# Mutating a minibinder against an expansin-like EG45 domain

How can a helix hold on to a surface made of polar strands and glycine-rich loops? Hydrogen-bonding groups must give up water to meet the binder, while the nonpolar surface is scattered among rings and leucines. The target posing this problem is an expansin-like EG45 domain-containing protein from the Leotiomyceta fungi.

Target sequence: MLTILPFTAFLGLAAAQTYKASFTKYGAGDSFGSPNCNTKTAACGFYTQPGYSAAVSQNLFGVGPGAGAGPACGTCWKVTANTDSSGNRLSNAGNSIVVQVNNLCPAQGNPLCSQNGLSGTNQYGTNVNFDLCSDSGAAGALFGNSGVGLAVGTATKVSCS

Starting binder, 63 residues: NKGKYKMKFKNVKDLYEEAKKVYKEEKIPPDIQHEINQTIYDMDVAGFTPEQIMEHLIKRFNI

Backbone model:
């Protein structure tokens, strides 16, 4: 009698991927032709309409400029903002949204995105940076009326659906 | 002020180096520096020349 164990892929759960993160914004295309980050070419080659998108620091993205999609492309992250750049608690601390990664924040010229590996940190002591696409609504949703353009908190990998 | 900044560039890397000088000279805050750097990257990927990018940055960020 053949005992068929269901293939319970006990996938070694990827160790819970929670990082200390900084959050910035980009996009905000204007009538003079700057790119709309919600409708223009992104390093992953797709857009998140409807939905919030972000570029991530090169250490998380997994490849550098000109290499196309990286391993982080399409992954979703619950991002939570807690403090401003000075370490002061935000008026909306604990506010969180889910973003999908579709773009690269390159290390070239971007100190917030040039961490040495996932254990390295930037000047705010964070392992990764999420650059929130303003045109997707992500920056407005995370920062709210806090009045900041840079926040510190956490990012936790989650299912996209 | 356009007359203050280098407006011809060999490549986008040369533009990033000029931006770093601007950040120091104008004391641009780190969140704005970062927004400018990401804009440079996205405009370069979209096919804008370094000169077009610099002209855009001056207008948008009022530098």
């Amino acid at each position: 009698m053949l005992t068929i164990l269901p293939f319970t892929a006990f996938l070694g759960l990827a160790a819970a991927q929670t990082y200390k993160a900084s959050f910035t914004k980009y996009g905000a295309g204007d009538s003079f032709g700057s790119p709309n980050c919600n409708t223009k070419t992104a390093a992953c080659g797709f857009y998140t309409q409807p939905g919030y998108s972000a570029a991530v620091s090169q250490n998380l993205f997994g490849v550098g400029p000109g290499a196309g999609a990286g391993p982080a492309c399409g992954t979703c992250w619950k991002v939570t903002a807690n403090t401003d750049s000075s370490g002061n608690r935000l008026s909306n601390a604990g506010n969180s949204i889910v973003v999908q990664v579709n773009n690269l924040c390159p290390a070239q010229g971007n100190p917030l995105c040039s961490q040495n590996g996932l254990s390295g940190t930037n000047q705010y002591g964070t392992n990764v940076n999420f650059d929130l696409c303003s045109d997707s609504g992500a920056a407005g949703a995370l920062f709210g009326n806090s009045g900041v353009g840079l926040a510190v908190g956490t990012a936790t990998k989650v299912s996209c659906s | 002020n356009k007359g203050k900044y280098k407006m011809k560039f060999k490549n986008v890397k040369d533009l990033y180096e000029e931006a770093k000088k601007v950040y120091k000279e104008e004391k641009i805050p780190p969140d704005i520096q970062h927004e400018i750097n990401q804009t440079i990257y996205d405009m370069d990927v979209a096919g804008f020349t370094p000169e077009q990018i610099m002209e855009h940055l001056i207008k948008r960020f009022n530098i």

The binder's second helix lies across target strand residues T24, Y26, N103 to C105 and D131, with its first and third helices meeting nearby loops. Each mutant is made from the current lead, the best design so far, and compared with it. All structures and changes in binding are computed, and none is confirmed by measurement.

## Q52E

Q: Would Q52E tighten or loosen the predicted grip on the target?

A: Tighten it. This mutant becomes the current lead. Position 52, in the binder's third helix, makes no lasting contact with the target as either amide or acid, so the contacts do not explain the gain.

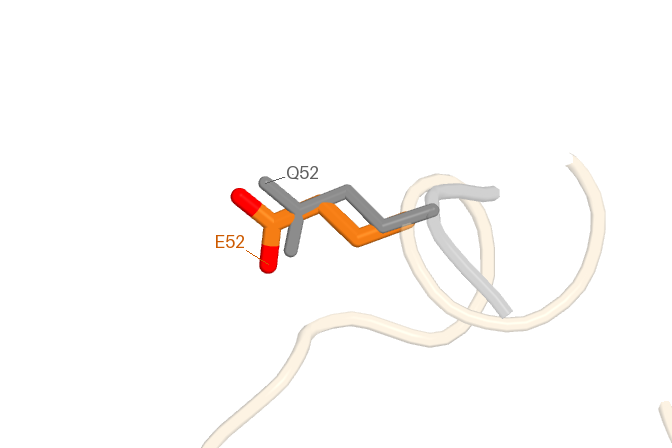
Q52E, with no target residue near enough to draw; close-ups show old side chains in gray, new ones in orange and target residues in blue. Throughout, dashed lines are the polar contacts of just the one model drawn; the text counts only contacts that most of the models share.

## E35L and K59E

Q: Are E35L and K59E together likely to strengthen binding?

A: No, they probably weaken it greatly. In the current lead, E35 of the second helix grazes target K25, Y26 and G27, and K59 of the third brushes target F32. The mutant cannot be placed reliably. Losing an acid near K25 may hurt, but the two mutations cannot be separated.

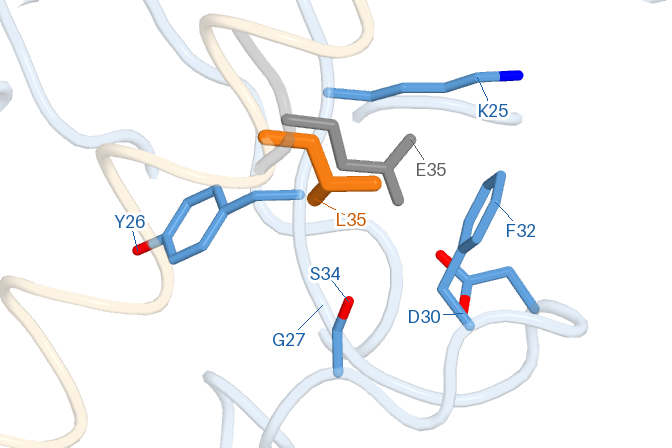
E35L with target K25, Y26, G27 and F32.

## Y16F

Q: Is Y16F predicted to bind more strongly or more weakly than the current lead?

A: More weakly. Y16, in the first helix, rests against target Q108 and G109. Phenylalanine keeps the ring, yet its binding arrangement is uncertain. The hydroxyl may suit this polar loop, although no hydrogen bond from it is seen.

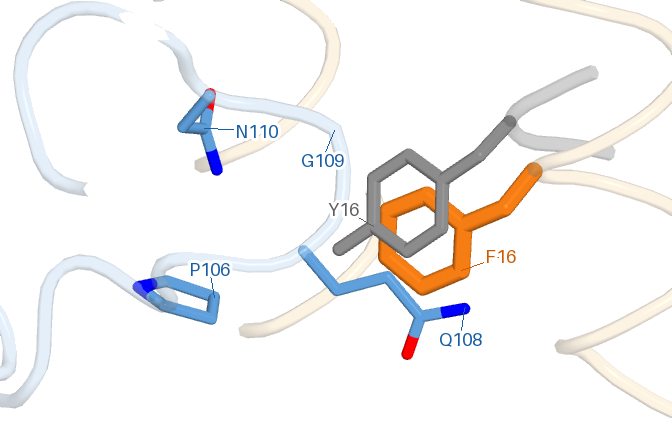
Y16F with target P106, Q108, G109 and N110.

## H34Q

Q: Would H34Q tighten or loosen the modelled grip?

A: Tighten it greatly, making this the current lead. H34, in the second helix, hydrogen-bonds to target T24 and D131 and lies against T24 and L112. Glutamine keeps that packing and the D131 bond, but trades the T24 bond for one to N110. Binder N37 stops packing against target G109. A flexible amide, able to donate and accept at once, plausibly bridges D131 and N110 better than a rigid ring.

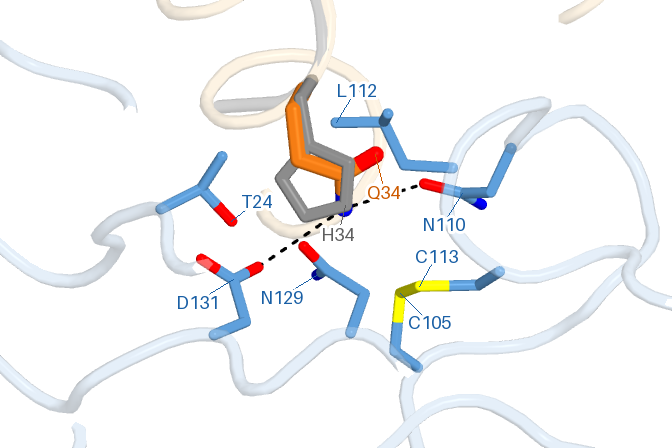
H34Q with target T24, N110, L112 and D131.

## Y41R and M43Q

Q: Is the pairing of Y41R and M43Q likely to strengthen binding?

A: No, it probably weakens it sharply. In the second helix, Y41 covers target P65, L104 and P106, while M43 touches target P35. The mutant finds no dependable placement. Both mutations put more polar groups against nonpolar surface, so either could be responsible.

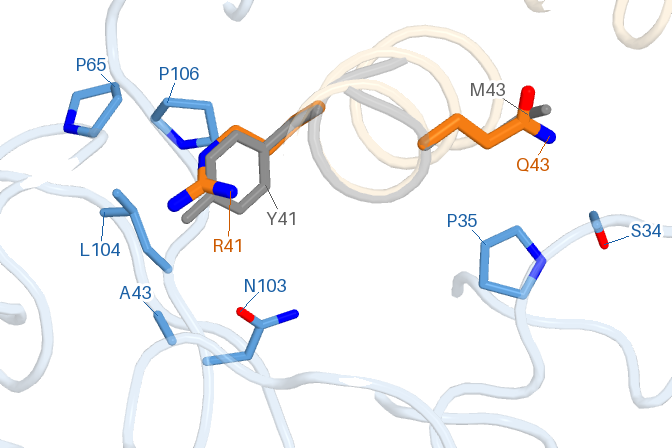
Y41R and M43Q laid onto the earlier pose, with target P35, P65, L104 and P106.

## N37R and H56N

Q: Is the mutant with N37R and H56N a stronger or weaker predicted binder than the current lead?

A: Much weaker. N37, in the second helix, bonds to the backbone of target G109 and touches N110. H56, in the third, bonds to the backbone of target F32 and sits against F32 and S34. Neither replacement keeps a stable contact, the binder shifts, and its Y16 leaves target G109. Arginine may crowd one loop, or asparagine may fall short of the other.

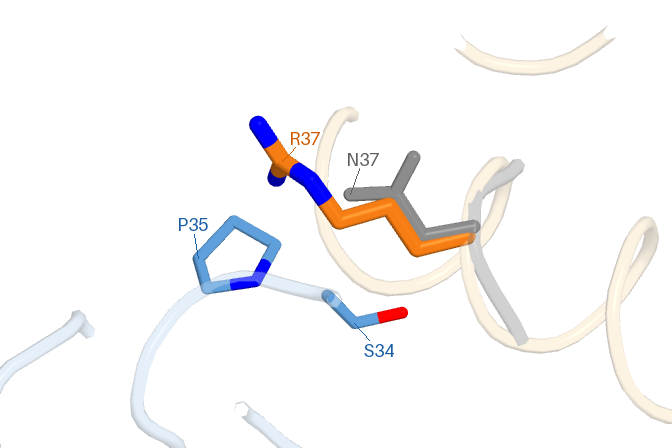
N37R with target S34 and P35, the old binder laid onto the new pose.

## Q38N

Q: Would Q38N tighten or loosen the computed grip?

A: Loosen it greatly. Q38, midway along the second helix, nestles against target Y26, C105 and D131 and hydrogen-bonds to the backbone of L104. With asparagine, no trustworthy complex emerges. The amide remains, but one methylene shorter it probably cannot reach that backbone.

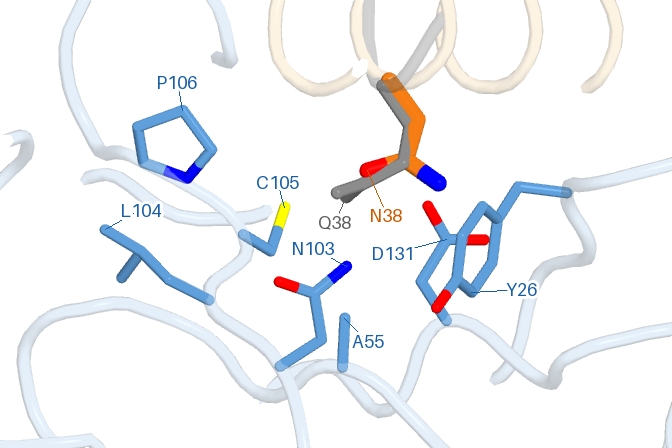
Q38N laid onto the earlier pose, with target Y26, L104, C105 and D131.

## R60G

Q: Is R60G likely to strengthen binding?

A: No, it probably weakens it. R60, in the third helix, forms a salt bridge with target D30, hydrogen-bonds to S34 and lies against D30 and F32. Glycine only skims F32, and binder H56 and K59 lose their packing on this loop too. Binder P30 and I32 pick up target Y124 and F32, respectively, but binder E35 now sits near the like charge of target D30. Arginine appears to anchor this part of the interface.

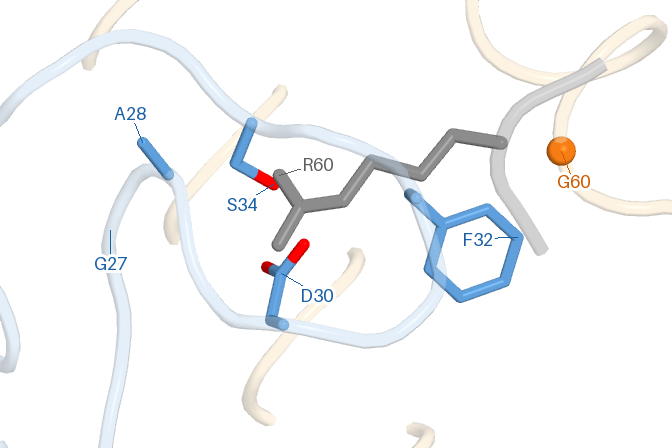
R60G with target D30, F32 and S34.

## Q38R and D42N

Q: With Q38R and D42N, is predicted binding stronger or weaker than the current lead's?

A: Far weaker. One helical turn from Q38, binder D42 touches target Y26 and hydrogen-bonds to N103. How the mutant would dock is unclear. Arginine may be too large for the glutamine's niche, and asparagine removes a charge, but neither can be singled out.

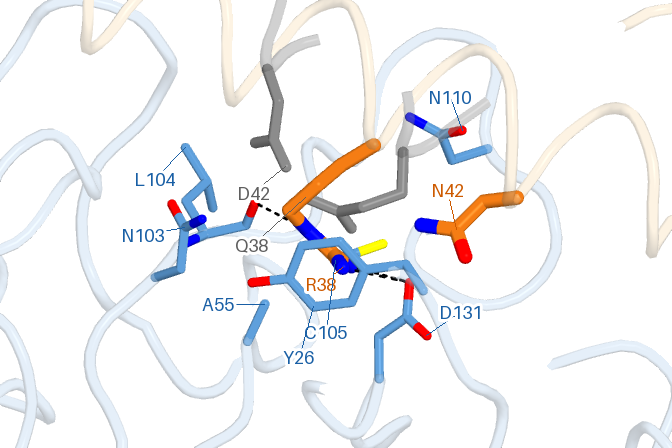
Q38R and D42N with target Y26, N103, L104 and D131.

## D42E

Q: Would D42E tighten or loosen the predicted grip?

A: Neither, likely, so the current lead stands. Glutamate keeps the contact with target Y26 and the bond to N103, and also reaches P35. This position seems to accept a carboxylate at either length.

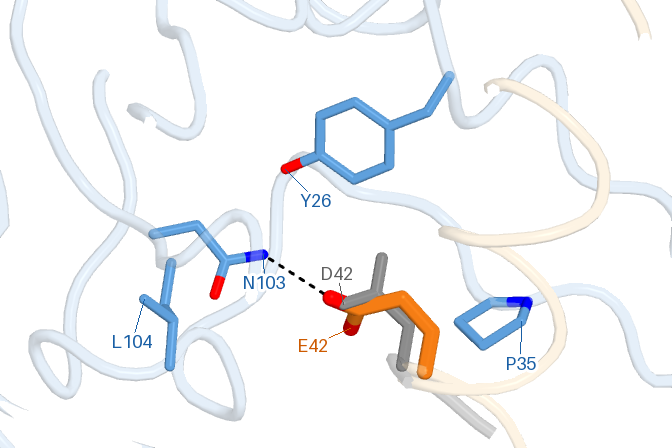
D42E with target Y26, P35 and N103.

## D42S and R60E

Q: Are D42S and R60E together likely to strengthen binding?

A: No, they probably weaken it severely, and the modelled placement is unreliable. Serine may be too short to reach target N103, while glutamate could turn the salt bridge with target D30 into repulsion. Their shares of the loss are unknown.

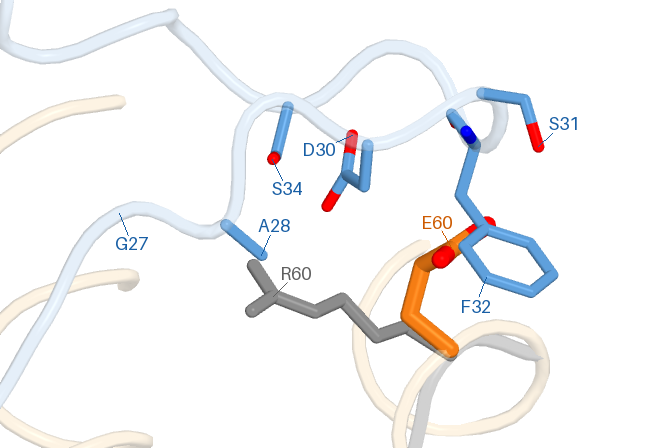
R60E laid onto the earlier pose, with target D30, F32 and S34.

## Q38N and Y41K

Q: Is the mutant with Q38N and Y41K expected to be stronger or weaker than the current lead?

A: Much weaker. It shortens the amide that reaches target L104 and removes the ring covering P65 and P106, leaving no convincing bound arrangement. Q38N already does comparable damage alone, so little can be learned about the lysine.

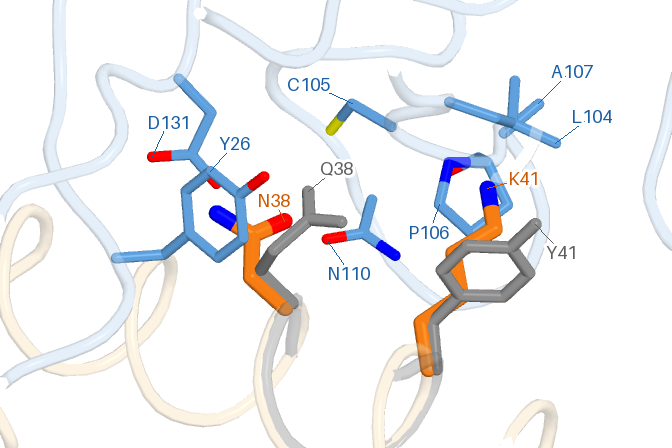
Q38N and Y41K laid onto the earlier pose, with target Y26, L104, C105 and P106.

## A46F

Q: Would A46F tighten or loosen the modelled grip?

A: Neither, likely, and it is not kept. A46, late in the second helix, just brushes target P35, whereas phenylalanine lies against P35, K40 and T41. Binder D31 gains target L150, but binder Y16 loses G109 and K59 loses F32. The gains and losses may cancel.

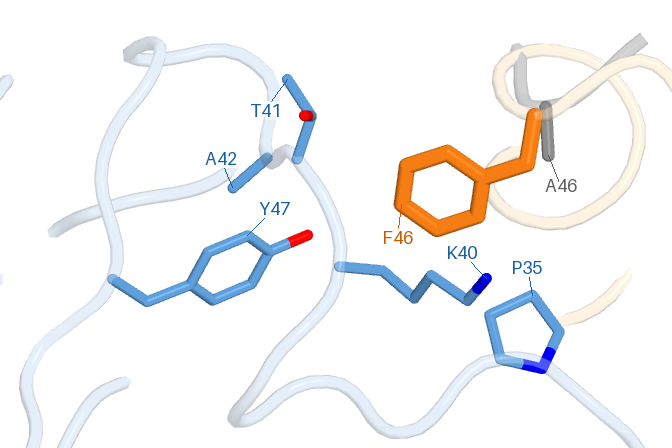
A46F with target P35, K40 and T41.

## Y41R

Q: Is Y41R alone likely to strengthen binding?

A: No, it probably weakens it greatly, even with binder M43 intact. The mutant has no well-defined position on the target. A flexible, charged chain presumably cannot replace a flat ring on target P65, L104 and P106, which also fits both double mutants at this position.

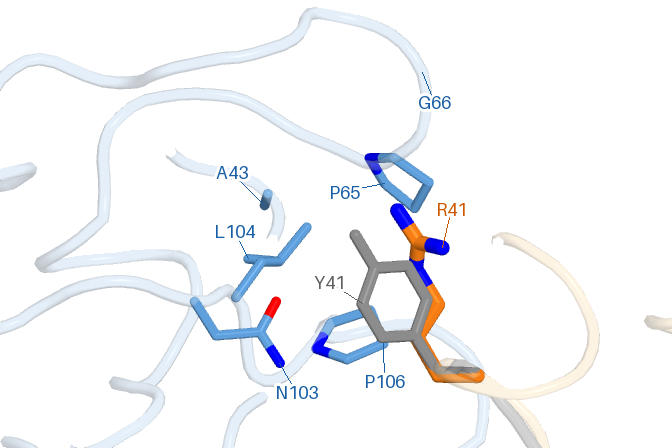
Y41R laid onto the earlier pose, with target P65, L104 and P106.

## Q38K

Q: Is Q38K a stronger or weaker predicted binder than the current lead?

A: Far weaker. Lysine still lies against target Y26 and C105, and binder N37 regains G109, but the L104 backbone bond and the D131 contact disappear. Despite the nearby acid, no salt bridge forms. Taken with asparagine and arginine, this suggests the niche needs both glutamine's length and its amide.

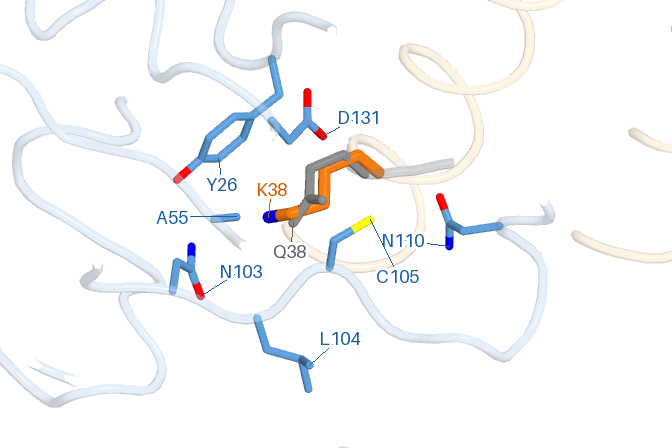
Q38K with target Y26, L104, C105 and D131.

## K13D and N37G

Q: Would K13D and N37G together tighten or loosen the computed grip?

A: Tighten it greatly, and this mutant becomes the current lead. In the first helix, K13 merely rests on target Q108, whereas aspartate hydrogen-bonds to it. Glycine gives up the bond from N37 to target G109 and only grazes G109 and N110. Meanwhile, binder Q34 gains packing on N110, and Q38 gains a backbone hydrogen bond with it. Removing a side chain may let the helix settle closer, but neither mutation is tested alone.

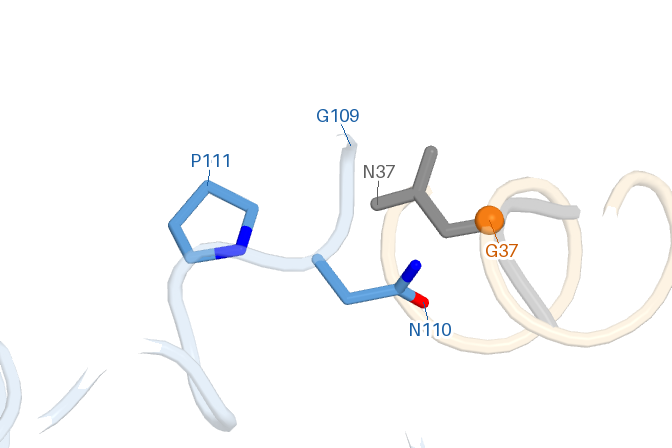
N37G with target G109, N110 and P111.

## What this target asks of a binder

The best design carries K13D, H34Q, N37G and Q52E. It is predicted to bind far better than the starting design, with a confidently modelled interface.

Final binder: NKGKYKMKFKNVDDLYEEAKKVYKEEKIPPDIQQEIGQTIYDMDVAGFTPEEIMEHLIKRFNI

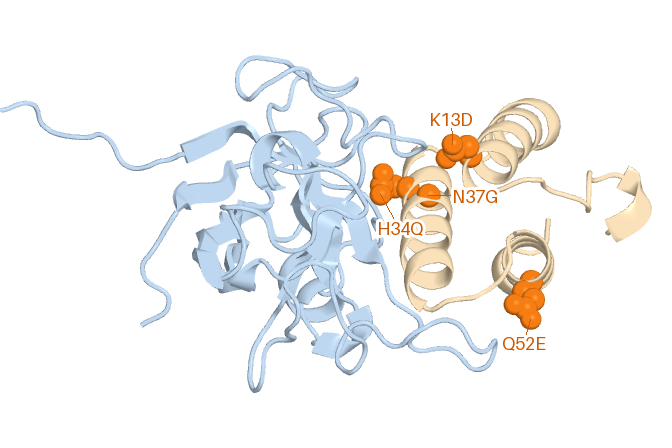
The final complex, with the target pale blue, the binder pale orange and side chains that differ from the start as orange spheres.

The predictions favor a second helix that presents glutamine at 34 to target N110 and D131, glutamine at 38 to the L104 backbone, and tyrosine at 41 to P65, L104 and P106. At binder position 42, either acid serves beside target Y26 and N103.

On the flanks, they favor Y16 against the target's Q108 loop and R60 against its D30 loop. D13 and G37 are supported only as a pair, and E52 helps for reasons the contacts do not reveal.

They argue against shortening or adding positive charge to position 38, putting arginine at 41, or removing the hydroxyl at 16 or the side chain at 60. Extra bulk at 46 adds contact without a predicted gain in binding.